# Side-chain replacements in a nanobody against (R)-mandelonitrile lyase

The target was (R)-mandelonitrile lyase, an enzyme that cleaves mandelonitrile into benzaldehyde and hydrogen cyanide. The site consisted mainly of β-strands, with adjoining loops and a short N-terminal helix.

Target sequence: MWASNGDINASGGLVTFEPGARSAWHTHPYGQYLMVTSGVGLIQEWGKPIREIHPGDVVWCPPDVKHWHGASPATAMTHLAVTGTVDGKNAEWLEKVTDDQYNDR

Starting nanobody: EVQLVESGGGLVQAGGSLRLSCAASGFTGSFAWEGWYRQAPGKQRVVVASIFGPDSTIYSNSVKGRFTISRDNAKNTVYLQMNSLKPEDTAVYYCAKVPGGRSRSIVDAKLYWGQGTQVTVSS

Computed backbone of the complex, before any changes:
Amino acid sequence: MWASNGDINASGGLVTFEPGARSAWHTHPYGQYLMVTSGVGLIQEWGKPIREIHPGDVVWCPPDVKHWHGASPATAMTHLAVTGTVDGKNAEWLEKVTDDQYNDR
Amino acid sequence: EVQLVESGGGLVQAGGSLRLSCAASGFTGSFAWEGWYRQAPGKQRVVVASIFGPDSTIYSNSVKGRFTISRDNAKNTVYLQMNSLKPEDTAVYYCAKVPGGRSRSIVDAKLYWGQGTQVTVSS
Repeated sequence: MWASNGDINASGGLVTFEPGARSAWHTHPYGQYLMVTSGVGLIQEWGKPIREIHPGDVVWCPPDVKHWHGASPATAMTHLAVTGTVDGKNAEWLEKVTDDQYNDR
Repeated sequence: EVQLVESGGGLVQAGGSLRLSCAASGFTGSFAWEGWYRQAPGKQRVVVASIFGPDSTIYSNSVKGRFTISRDNAKNTVYLQMNSLKPEDTAVYYCAKVPGGRSRSIVDAKLYWGQGTQVTVSS
């Protein structure tokens, strides 16, 4: 329901991860929608198992939920991101995702 | 049940214009994300234009400057104004919409699709 807050703008873009690539752990203070357009993606909420995401999937990442996303080891992955933005800020970047974390599937 | 109905497709000569419409029914909330996709014969369905948040828009590079997405919230309708059409714009155009989410965990959002409308651009 981020659009109802009045002060939130949105930013968007197409993002491609090469096979095995992934973001750092992070949060979005005003949330993010991801729509996978090609390849096989991975997403993980802190404290939960890694999930695969596939073309046509749309995922809501709520405010302040620590997570990461990226491509599977076998394919690149492209998604459209729509992210809530206030004062030019749309993410809080945290620690890198280790190889052990990425491979815990 | 949410239904999306596209209209406005057809046959047009290169350099011409068309305006696509997508009306939604059976939904009482707001959509966080609305967009237009197209699928050329033998190709994958790809995003063309999206409108999200208050009035933010994104276009694929192939249509930027020629196509404009807009919406009329009173009519629950999203539009795609297509100018300077080229034969490579020939495709079935689909509208898609995502309702606003309220979950506190990462969840799949429901993606609704229309039936598609054919656009054919002759040389």

Residues are numbered sequentially along each chain, rather than by an antibody scheme. All structures and outcomes were computed, not measured, with each variant judged at its predicted interface.

## Ser105Val and Ile106Thr

In the binder's CDR3, Ser105 hydrogen-bonded to target Lys48, while Ile106 nestled among target Ile43, Glu45, Cys61, Val65 and His67. The double variant underperformed the starting design in silico and could not be placed reliably. A smaller, polar threonine may have suited that pocket poorly, but neither replacement was tested alone.

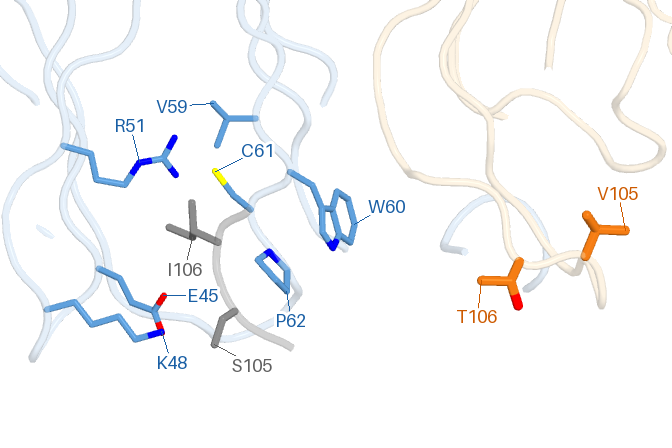
Ser105Val and Ile106Thr on the earlier pose, with old side chains gray, new ones orange, and target residues, including Glu45, Lys48 and Cys61, blue. Throughout, dashed lines are the polar contacts of just the one model drawn; the text counts only contacts that most of the models share.

## Ser103Ile

The backbone of CDR3 Ser103 hydrogen-bonded to target Trp60. With isoleucine, computed binding went down. The pose was too uncertain to show why, though a branched side chain might have strained the loop.

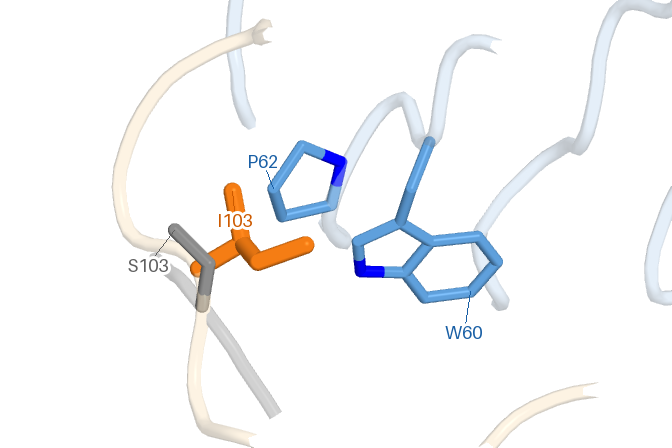
Ser103Ile beside target Trp60 and Pro62.

## Ser56Phe and Pro99Tyr

CDR2 Ser56 hydrogen-bonded to the backbone of target Ala10, and CDR3 Pro99 grazed target Tyr33. This variant was less likely to bind, by the model. No dependable pose emerged, and the cost could not be assigned to either new ring.

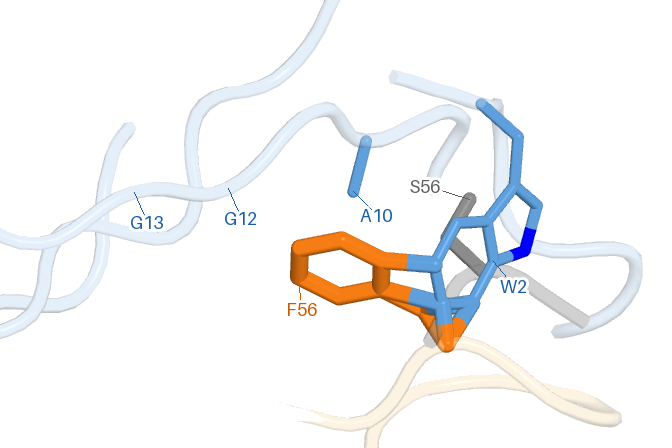
Ser56Phe near target Trp2, Ala10, Gly12 and Gly13.

## Pro54Arg

CDR2 Pro54 made only glancing contact with target Ile8, Asn9 and Ala10. The arginine variant outperformed the starting design in silico and became the best design so far. Arg54 hydrogen-bonded to the backbone of target Gly6 and, through its own backbone, to Asn9. Removing proline's ring probably freed the main chain to engage this strand.

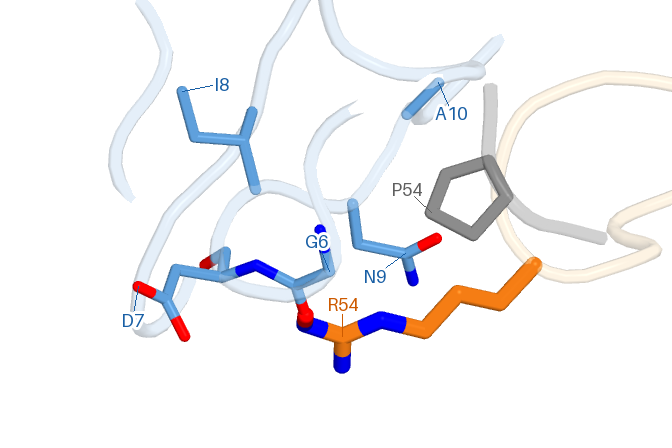
Pro54Arg alongside target Gly6 through Ala10.

## Pro99Trp and Gly101Val

In CDR3, Pro99 brushed target Tyr33, to which the Gly101 backbone hydrogen-bonded. Computed binding went up sharply, and both replacements were carried forward. Val101 kept that bond and added packing against target Trp60, although binder Ser103 lost its bond to that residue. Trp99 found no stable partner. Valine's nonpolar contact offered a plausible explanation, but tryptophan could also have contributed by shaping the loop.

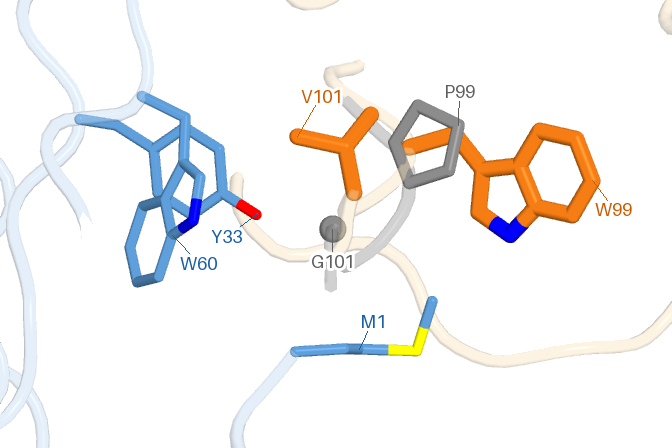
Pro99Trp and Gly101Val with target Met1, Tyr33 and Trp60.

## Leu111Val

CDR3 Leu111 rested against target Val58. Shortening it was predicted to be damaging, so leucine stayed. Val111 still reached Val58, but contacts shifted elsewhere, with binder Val98 losing target Met35 and binder Tyr37 gaining it. The cost may therefore have been indirect.

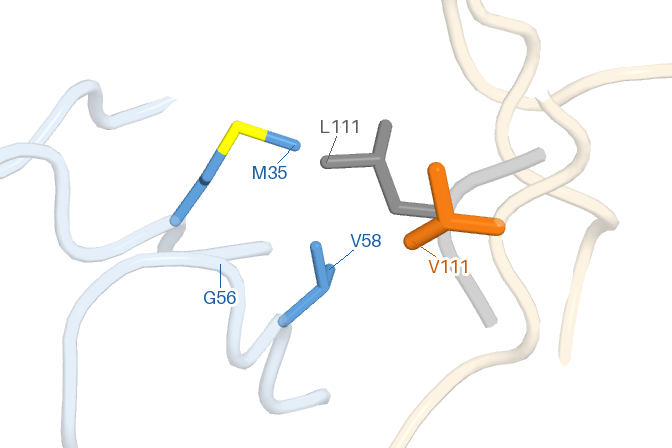
Leu111Val near target Met35, Gly56 and Val58.

## Ser103Tyr

CDR3 Ser103 now only skimmed target Trp60 and Pro62. Tyrosine greatly underperformed the best design so far in silico. The backbone bond to Trp60 returned, so the contacts did not explain the loss. Taken with the isoleucine variant, this suggested that the position disfavored bulk.

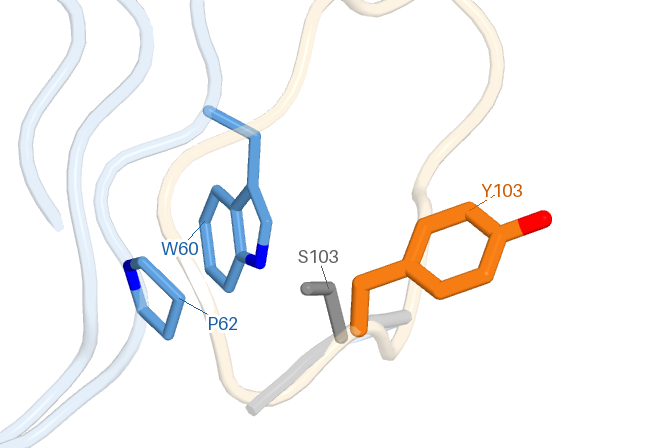
Ser103Tyr beside target Trp60 and Pro62.

## Ala32Met

CDR1 Ala32 lay against target Tyr33. Computed binding went down with methionine, even though it retained Tyr33 and also reached target Trp2. Fitting a long, flexible chain here may have cost more than the added contact returned.

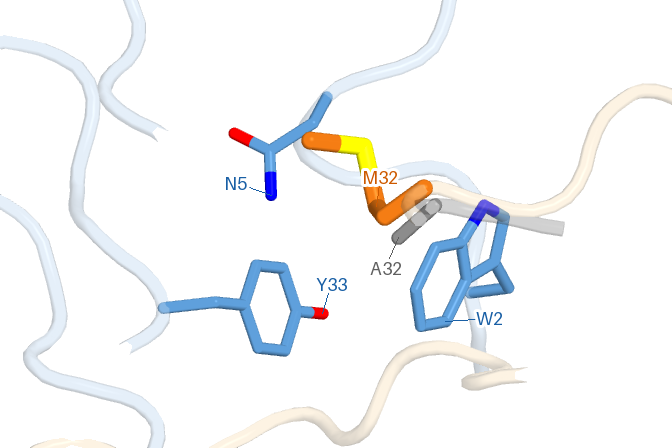
Ala32Met among target Trp2, Asn5 and Tyr33.

## Ile58Ser

CDR2 Ile58 covered target Gly12 and Gly13. Serine made the nanobody less likely to bind, by the model. It held no lasting contact, and binder Arg54 lost its packing against target Asn9. Glycines leave a strand's backbone exposed, and serine was probably too small and polar to cover it.

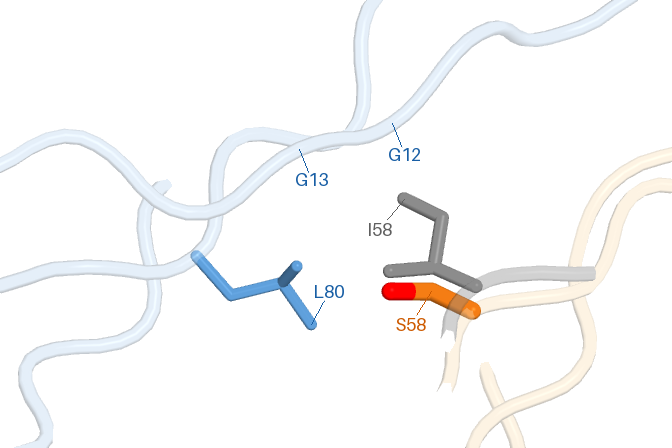
Ile58Ser near target Gly12, Gly13 and Leu80.

## Gly100Pro

CDR3 Gly100 lightly touched target Met1 and Tyr33. Proline was predicted to be advantageous and joined the best design so far. Its ring packed against Met1. Proline also restricts backbone motion, so it may have reduced the cost of ordering the loop.

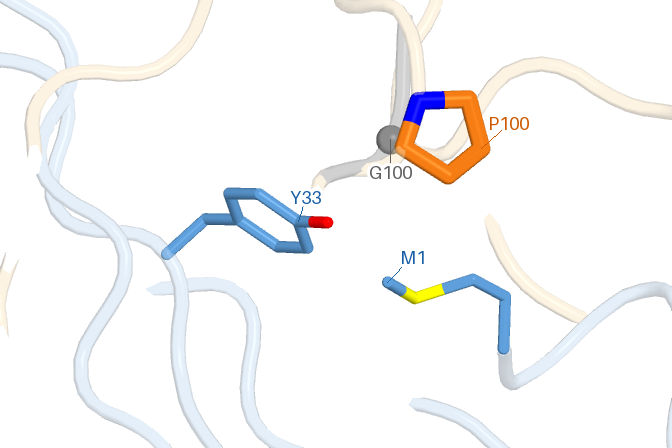
Gly100Pro with target Met1 and Tyr33.

## Ile58Gln and Leu111Val

Binder Ile58 sat over target Gly12 and Gly13, and binder Leu111 met target Val58. Computed binding went down steeply with the pair. Gln58 left the glycines for target Leu80, while Val111 kept its partner. Leu111Val alone had cost less in an earlier design, suggesting that uncovering the glycines added to the penalty.

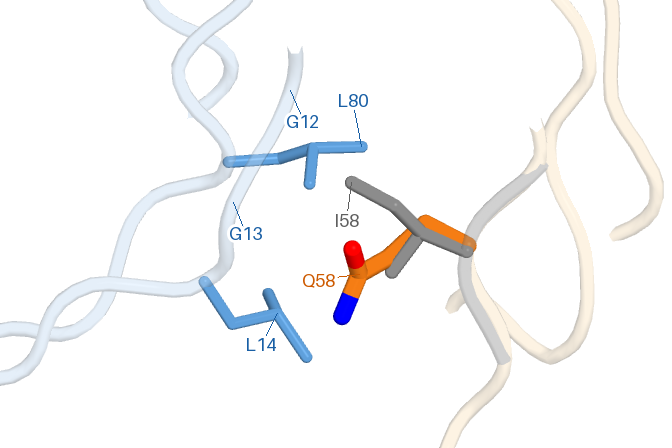
Ile58Gln near target Gly12, Gly13, Leu14 and Leu80.

## Phe52Val and Gly53His

In CDR2, Phe52 spanned target Ala10, Ser11, Gly12 and Val82, while Gly53 grazed Asn9 and Ala10. The variant underperformed by a wide margin in silico. Val52 retained only Ala10 and Val82, whereas His53 gained target Trp2 and a hydrogen bond to the Ile8 backbone. Losing the ring was a likely cause, though replacing glycine could also have strained the loop.

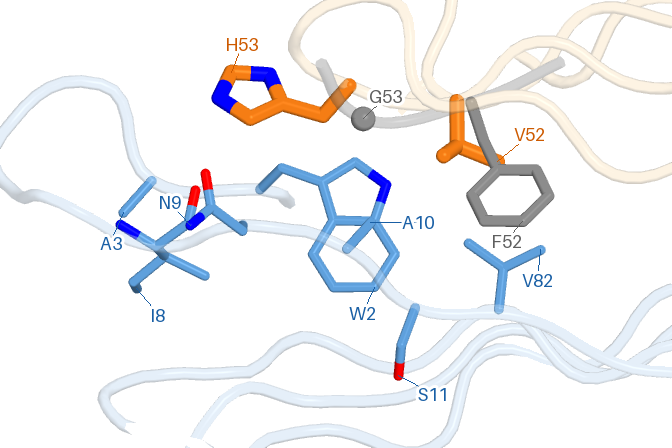
Phe52Val and Gly53His with target residues including Trp2, Ile8, Ala10 and Val82.

## Arg54Lys

Binder Arg54 hydrogen-bonded to target Gly6 and Asn9 and also packed against the latter. Lysine was predicted to be tolerated, with essentially no change, and arginine was retained. Lys54 preserved the Asn9 interactions but lacked the Gly6 bond, which therefore appeared dispensable.

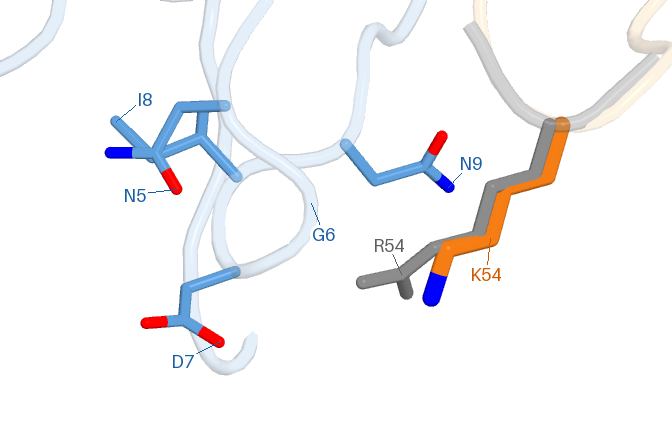
Arg54Lys alongside target Asn5 through Asn9.

## Phe52Ile

The binder's Phe52 ring lay across target Ala10 to Gly12 and Val82. With isoleucine, the nanobody was much less likely to bind, by the model. Ile52 lost Ala10 but kept the other partners. Hydrophobicity alone seemed insufficient, perhaps because a branched chain could not lie as flat as a ring.

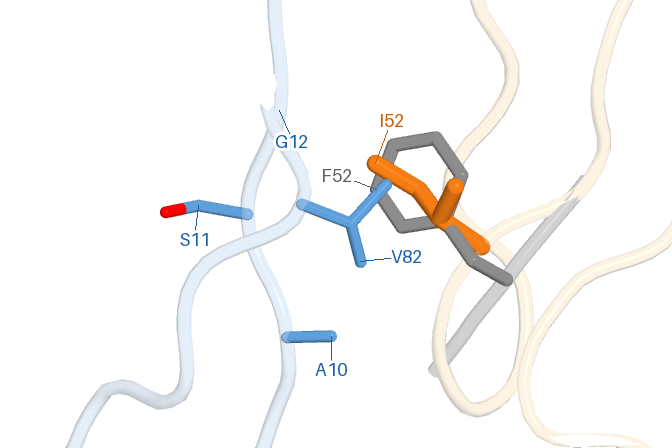
Phe52Ile against target Ala10, Ser11, Gly12 and Val82.

## Arg104Asp

CDR3 Arg104 sat at the fringe of target Pro62 and Val65. Reversing its charge left computed binding about the same, and arginine stayed. Aspartate made equally faint contact, suggesting that charge mattered little here.

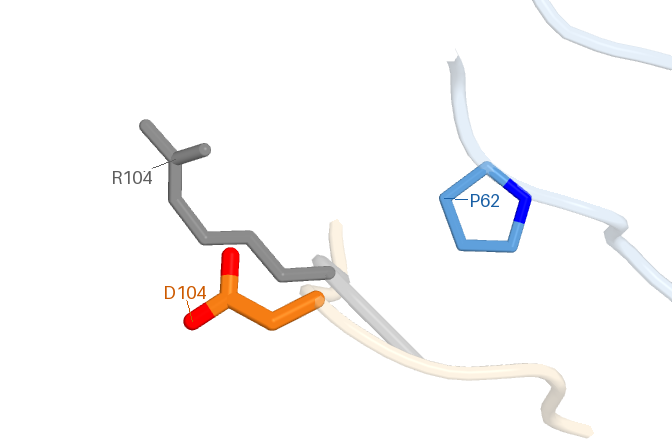
Arg104Asp near target Pro62.

## Phe52Leu

Binder Phe52 bridged target Val82 and the strand from Ala10 to Gly12. Leucine was predicted to be severely damaging. It lost all these partners and met target Trp2 instead, while binder Ile58 slipped off Gly13. This reinforced the inference that the patch favored a broad aromatic face.

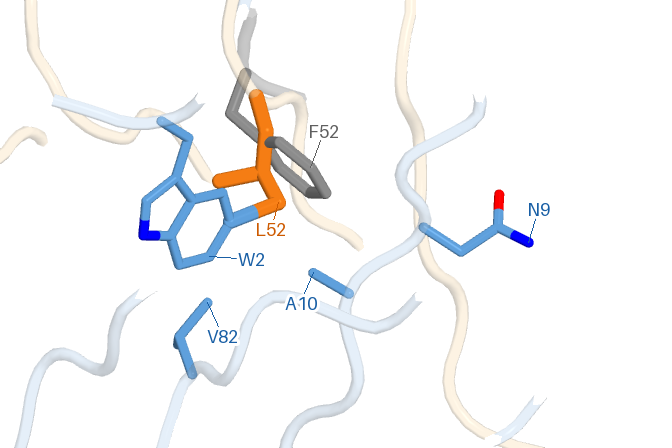
Phe52Leu, with the old binder laid onto the new pose, near target Trp2, Asn9, Ala10 and Val82.

## Val101Tyr and Ile106Leu

Binder Val101 touched target Trp60 and hydrogen-bonded to Tyr33, while binder Ile106 filled the pocket around target Ile43. Together the replacements underperformed in silico. Tyr101 added packing against Tyr33. Leu106 exchanged target Val65 for Val59 and lost its backbone bond to Glu45. An altered pocket fit may have been responsible, although the two effects were not separated.

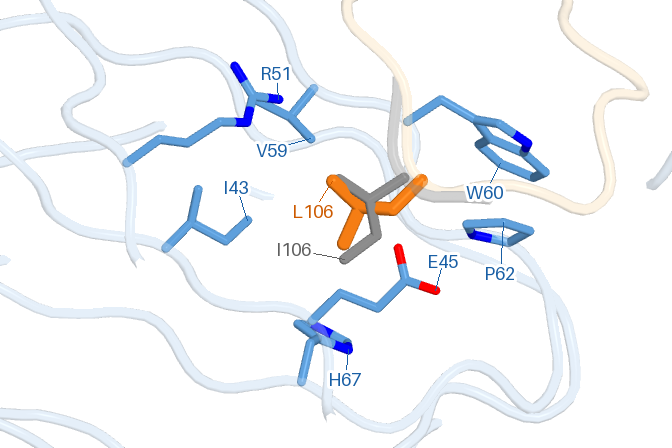
Ile106Leu among target residues including Ile43, Glu45, Val59 and His67.

## Trp33Leu

CDR1 Trp33 leaned on target Met35 and Leu80. Computed binding went down with leucine, which kept Leu80 but traded Met35 for Val82. Other binder residues gained contacts with target Met35 and Leu14, apparently without making up for the large indole ring.

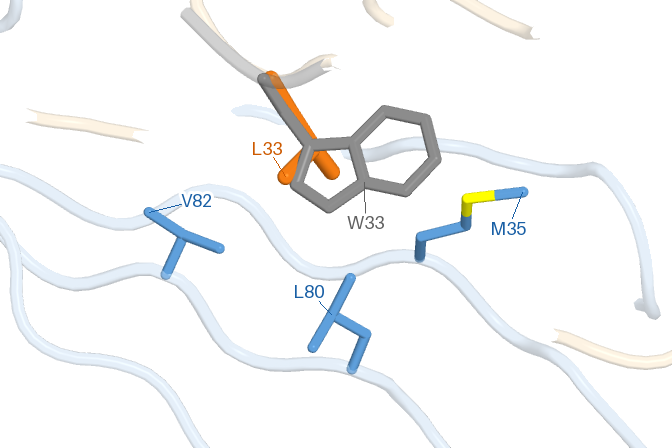
Trp33Leu with target Met35, Leu80 and Val82.

## Arg54Pro

Binder Arg54 engaged target Gly6 and Asn9. Restoring proline made the design far less likely to bind, by the model. Both hydrogen bonds vanished, leaving a faint touch on target Ile8. Since lysine had been tolerated, the likelier causes were the lost Asn9 interactions and proline's constrained backbone.

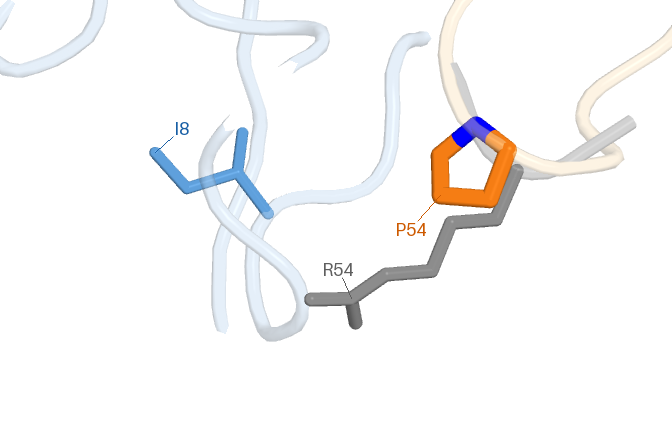
Arg54Pro near target Ile8, with the old binder laid onto the new pose.

## The design with Pro54Arg, Pro99Trp, Gly100Pro and Gly101Val

The best design overall carried these four replacements and far outperformed the starting nanobody in silico. Its interface was confidently predicted and again included the bond from the binder's Ser103 backbone to target Trp60.

Final sequence: EVQLVESGGGLVQAGGSLRLSCAASGFTGSFAWEGWYRQAPGKQRVVVASIFGRDSTIYSNSVKGRFTISRDNAKNTVYLQMNSLKPEDTAVYYCAKVWPVRSRSIVDAKLYWGQGTQVTVSS

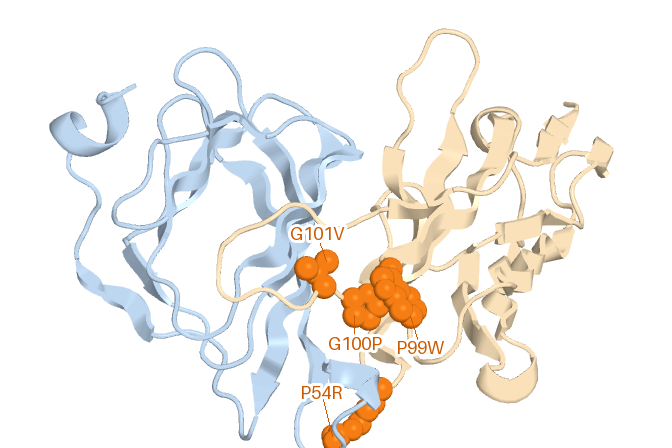
The final complex, with the target pale blue, the binder pale orange and side chains that differ from the start as orange spheres.

## What the target wants from a binder

In CDR2, the predictions favored an aromatic ring at position 52 and a sizeable nonpolar residue at 58, together covering target Ala10 to Gly13. Position 54 did best with arginine or lysine, each of which formed a backbone bond to target Asn9. In CDR1, the preference was for small Ala32 beside target Tyr33 and large Trp33 over target Met35 and Leu80.

In CDR3, the predictions favored Trp99 and Val101 as a pair, proline between them, and a small serine at 103. Leucine was preferred to valine at 111. Ile106 occupied the pocket around target Ile43, though it was only ever replaced alongside another residue. The modelled interface also rested on backbone bonds from binder Val107 and Ala109 to target Trp60 and Val58, a salt bridge from binder Asp108 to target Arg51, and nonpolar packing by binder Val98. None of these four positions was varied.

The choices to avoid, by the model, were aliphatic residues at binder position 52, proline at 54, polar residues at 58, leucine at 33 and added bulk at 32 or 103. Charge at 104 made little predicted difference.